The target is the T6SS immunity protein Tdi1 C-terminal domain-containing protein from Advenella.

Target sequence: MNLNDLTIATDQLDQPRLLKHWQWLLPPEVEVLLVTKTADCFLLDPETGRILFLDTTDGELEQIAADFEQFRNVLGDPEFITDYFSLPLLAPMLDVAMPDNTVFALPVPAVLGGSAETDELTLVDIYEYFEQMGLLWEKLSQIDIQDDDADDETDDQPNRPLDQTKPD

Starting minibinder, 76 residues: MKLTKEEKKAIEDFLKRLKEKGFFDTRAAKRIIRDYLEDLEKAKTPEERKKAIKKFKKRGRYQIKRLEAFRELVNQ

Every structure here is predicted, and every verdict on binding is computed from those models rather than measured.

Round 1 tries V74F in the binder's third helix, and it ranks level with the starting design. Valine sits against target L112 and L136, while phenylalanine keeps L112 and trades L136 for V108 and P109. Binder F70 also loses touch with target V111 and L140, so gains and losses may cancel. The starting design remains the reference, the best so far, on which each new mutation is made.

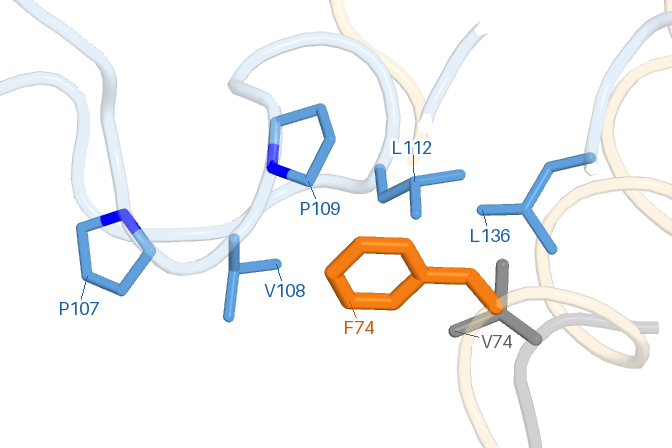
V74F, with the old side chain in gray, the new one in orange, and target residues including V108, P109, L112 and L136 in blue. Each close-up shows one of several predicted models, with close polar atoms joined by dashes; the text follows the consensus of the predictions, so the two can differ.

In round 2, F70Y leaves the modelled interaction about the same. The ring keeps its hydrophobic neighbours, target V111, L112, L136, W137 and L140, and adds P109. The pose shifts, however, and contacts drop out elsewhere, including binder T26's hydrogen bond to target D58.

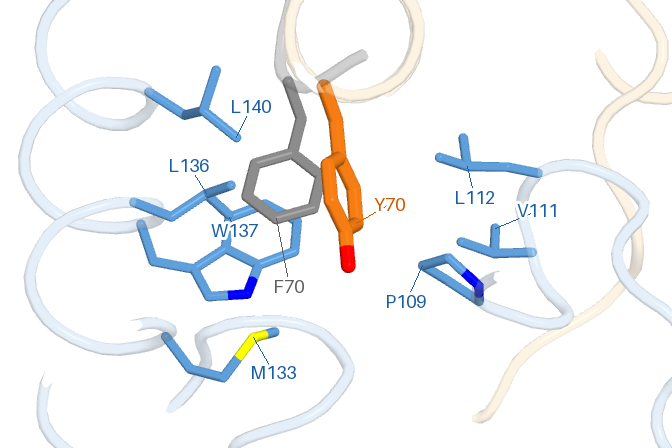
F70Y among target P109, V111, L112, L136, W137 and L140.

Round 3, Y62F, makes no real difference. Either ring rests on target I145, which suggests that the hydroxyl contributes little.

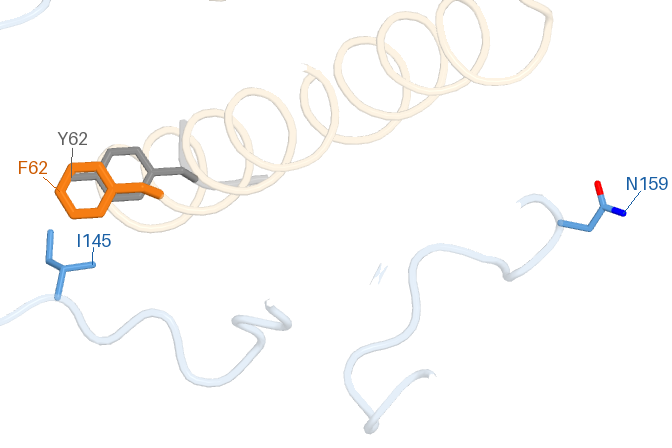
Y62F with target I145 and N159.

Round 4 puts K30R into helix 2, and the modelled interaction gets stronger. Lysine only grazes target D83, whereas arginine forms a salt bridge with it. The charge is unchanged, so the gain probably comes from arginine's longer reach and its flat guanidinium group, which pairs well with a carboxylate. This becomes the reference.

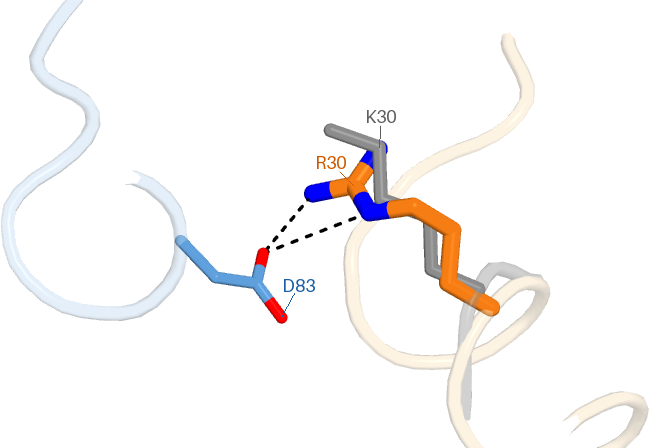
K30R with target D83.

With R59I in round 5, the ranking holds steady. Neither side chain at this helix 3 position engages the target consistently. Elsewhere, binder L73 gains contact with target L136, while binder R31 loses its salt bridge to target E62.

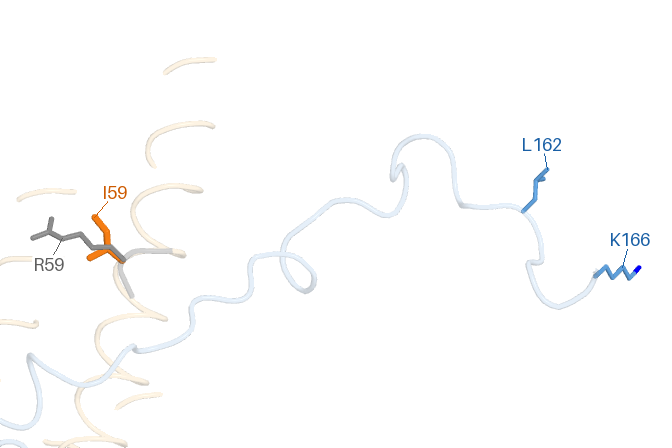
R59I with target L162 and K166.

Round 6 tries F70W, which ranks far worse. The indole keeps phenylalanine's partners and adds target P109 and M133, but the pose shifts. Despite some gains elsewhere, binder R27 loses its salt bridge to target D83 and its contact with Y84, and binder R61 parts from target D147. Tyrosine also moved the pose, at no cost, so the likely reading is that the bulkier indole displaces the binder in a more damaging way.

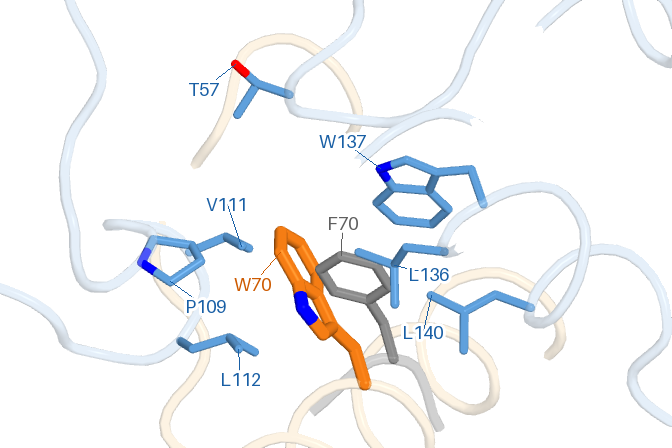
F70W among target P109, V111, L112, L136, W137 and L140.

R30H, in round 7, makes the modelled interaction weaker. Histidine, shorter and mostly neutral, only brushes target D83, and binder R27 loses its own salt bridge to that aspartate. Taken with the lysine result, this suggests that the position needs both charge and reach.

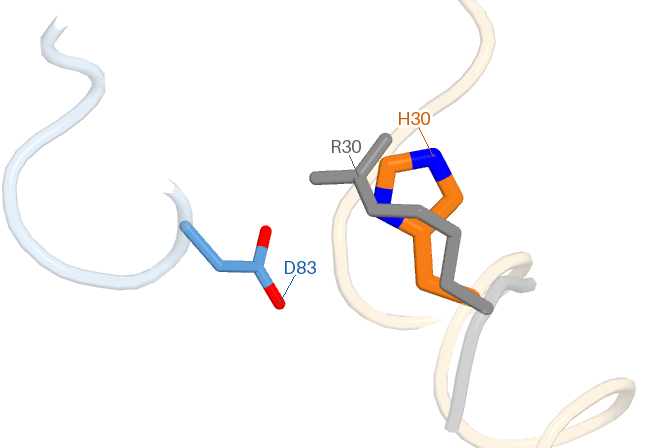
R30H with target D83.

Round 8 brings R27I, near the start of helix 2, and the design ranks worse. Arginine forms salt bridges with target D40, D55 and D83 and hydrogen bonds to S86 and the D83 backbone. Isoleucine preserves only the packing against target F53, D83 and Y84. The polar network appears to be what matters, and a new hydrogen bond from binder R34 to target Y84 does not make up for it.

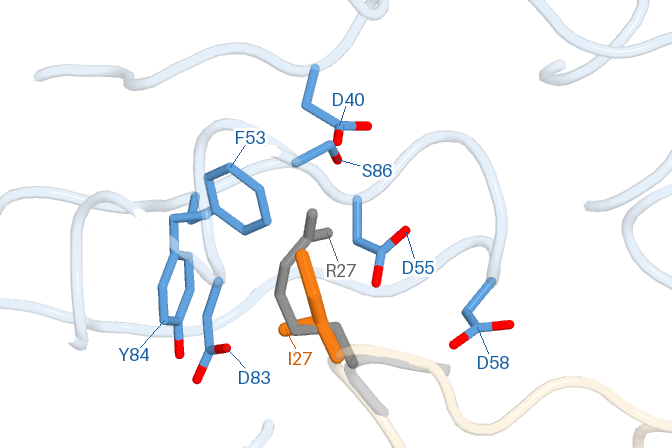
R27I with target D40, F53, D55, D83, Y84 and S86.

K58H in round 9 is neutral. This helix 3 lysine only skims target D147 and histidine finds no lasting partner, so there seems to be little to lose.

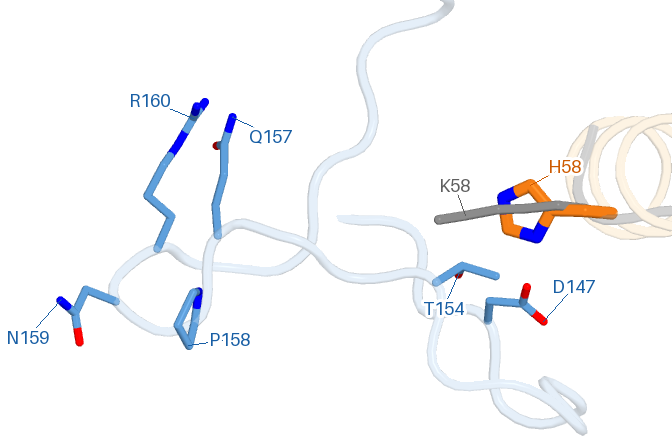
K58H with target residues including D147, T154 and Q157.

Round 10, Y62I, ranks alongside the reference. The side chain's contact moves from target I145 to D147, and binder R66 also comes away from I145. An aromatic ring is apparently optional here.

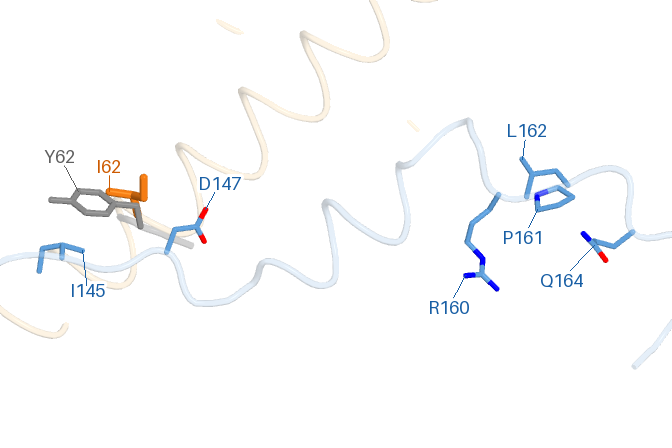
Y62I with target residues including I145 and D147.

In round 11, R34K leaves the ranking where it is. The salt bridge from this helix 2 position to target E62 disappears, so it seems to count for less than the one made by binder R30.

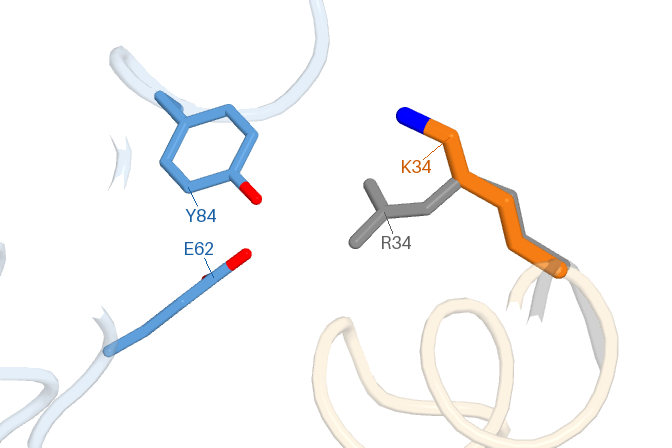
R34K with target E62 and Y84.

Round 12 makes F24N in the loop before helix 2, and the design ranks better. Phenylalanine leans on target A116. Asparagine instead lies against target G113 and hydrogen bonds to the backbone of A110, while its own main chain pairs with that of V111. A small polar residue plausibly suits the exposed backbone of this target loop better than a large ring does. The reference now carries K30R and F24N.

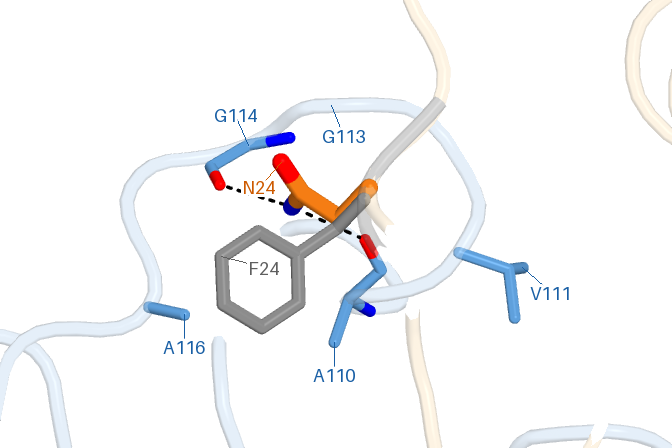
F24N with target A110, V111, G113, G114 and A116.

Round 13 combines R27S, R31Y, K65R and L73G, and ranks far worse. The prediction cannot place this binder reliably, so only the old contacts can be read. Binder R27 holds target D40, D55 and D83; binder R31 pairs with target E60 and E62; binder K65 pairs with target D148; and binder L73 covers target K139, L140 and I143. Removing the arginines and putting glycine in a helix could both hurt, and round 8 makes R27S a suspect, but the blame cannot be apportioned.

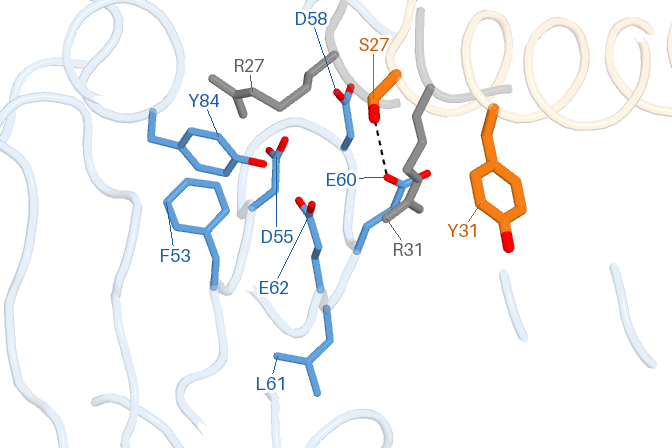
R27S and R31Y with target F53, D55, D58, E60, E62 and Y84.

D25M, in round 14, has no appreciable effect. Neither aspartate nor methionine at this loop position stays in contact with the target.

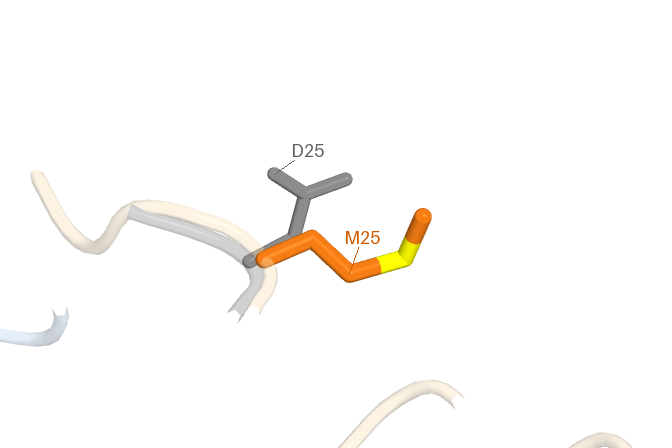
D25M, with no target residue near enough to draw.

For K54F in round 15, the modelled interaction is essentially unchanged. The helix 3 lysine lies against target E153 and phenylalanine lets go, so that contact looks dispensable.

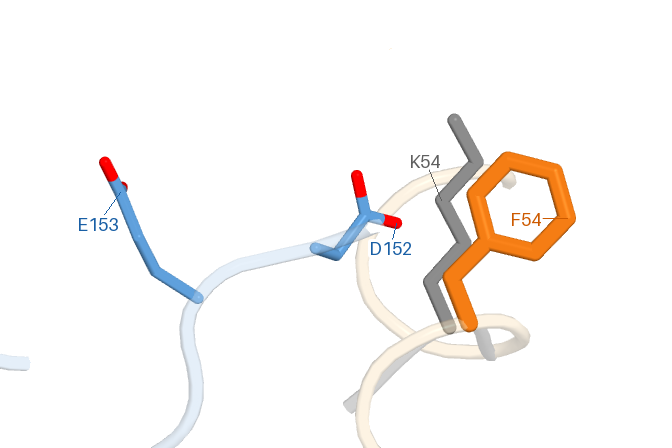
K54F with target D152 and E153.

Round 16 tries F70L and comes out even with the reference. Leucine gives up target P109 and V111 but keeps L112, L136, W137 and L140, while binder R61 loses its salt bridge to target D147. A smaller hydrophobic side chain seems to cover enough of this patch.

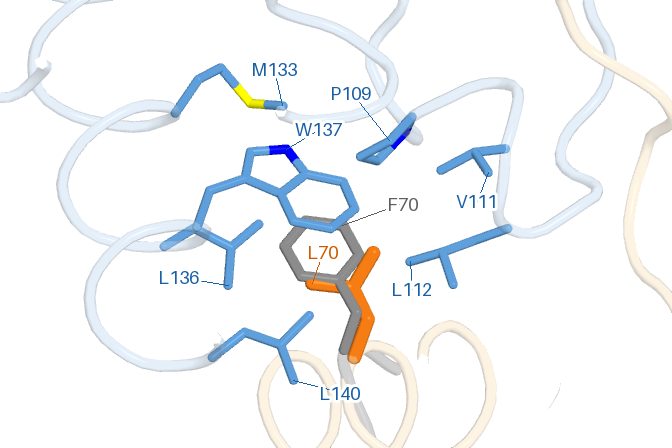
F70L among target P109, V111, L112, L136, W137 and L140.

Round 17 introduces D25M, A29P, K51E and A69I together, and the modelled interaction gets stronger. In helix 3, alanine 69 hardly reaches target L140, whereas isoleucine settles against L140, I143 and I145. Binder P29 makes a new, glancing contact with target D58, and positions 25 and 51 still have no steady partner. Elsewhere, binder G22 gains a main-chain hydrogen bond with target G113, binder K65 and R66 pick up target I145 and L140 respectively, and binder L73 gives up target I143. Better hydrophobic filling by I69 is an attractive explanation, but only D25M has been tried alone, to no effect, so the gain belongs to the set. All four mutations enter the reference.

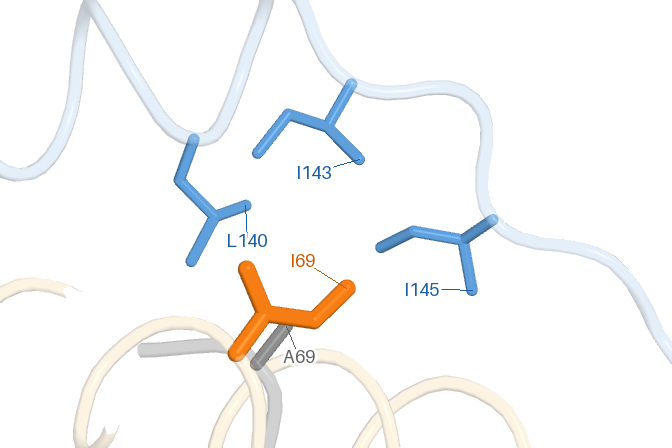
A69I with target L140, I143 and I145.

Round 18 tests K65R alone, and it ranks about the same. Arginine stays against target I145 but loses lysine's salt bridge to D148 and its hydrogen bond to the Q146 backbone. This mutation is therefore unlikely to explain round 13 by itself. The reference keeps its lysine.

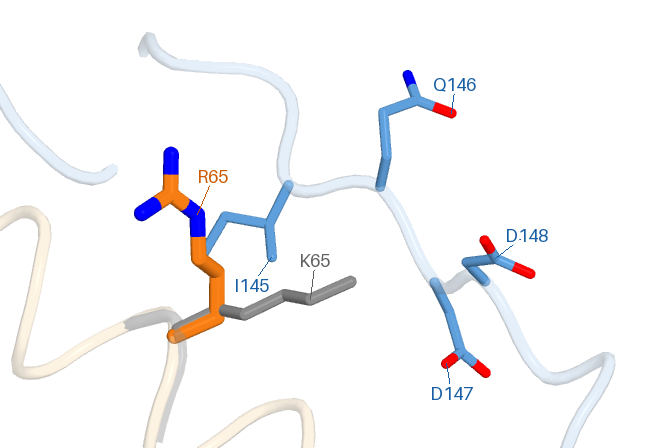
K65R with target I145, Q146, D147 and D148.

The best design is the one from round 17, carrying F24N, D25M, A29P, K30R, K51E and A69I. It ranks far better than the start, and its interface is predicted with confidence.

Final sequence: MKLTKEEKKAIEDFLKRLKEKGFNMTRAPRRIIRDYLEDLEKAKTPEERKEAIKKFKKRGRYQIKRLEIFRELVNQ

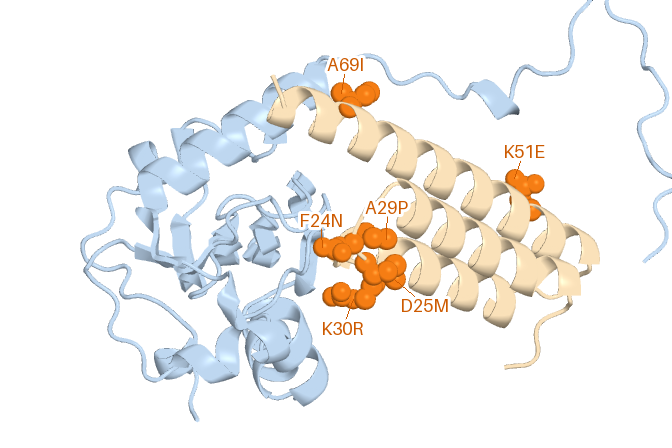
The final complex, with the target in pale blue, the binder in pale orange, and side chains that differ from the start as orange spheres.

Against this target, the predictions favor arginines on helix 2 facing the acidic surface: binder R27 at target D55 and D83, and binder R30 at D83. Every single mutation that ranks worse loses the salt bridge between binder R27 and target D83, which hints that it is central. Binder R31 pairs with target E60 and E62, and R66 from helix 3 also reaches E60, though neither arginine is tested alone. In the binder's loop, the models prefer asparagine to phenylalanine at position 24, where it can hydrogen bond to the target backbone from A110 to G113.

Along helix 3, the predictions favor hydrophobic side chains of moderate size. Phenylalanine or leucine serves at position 70 against target L112, L136, W137 and L140, with tyrosine tolerated, and binder I69, L73 and V74 extend that surface in the best design. The substitutions tried at binder positions 34, 54, 58, 59, 62 and 65 matter little. The things to avoid, on these models, are tryptophan at 70 and giving up the arginine at 27 or 30.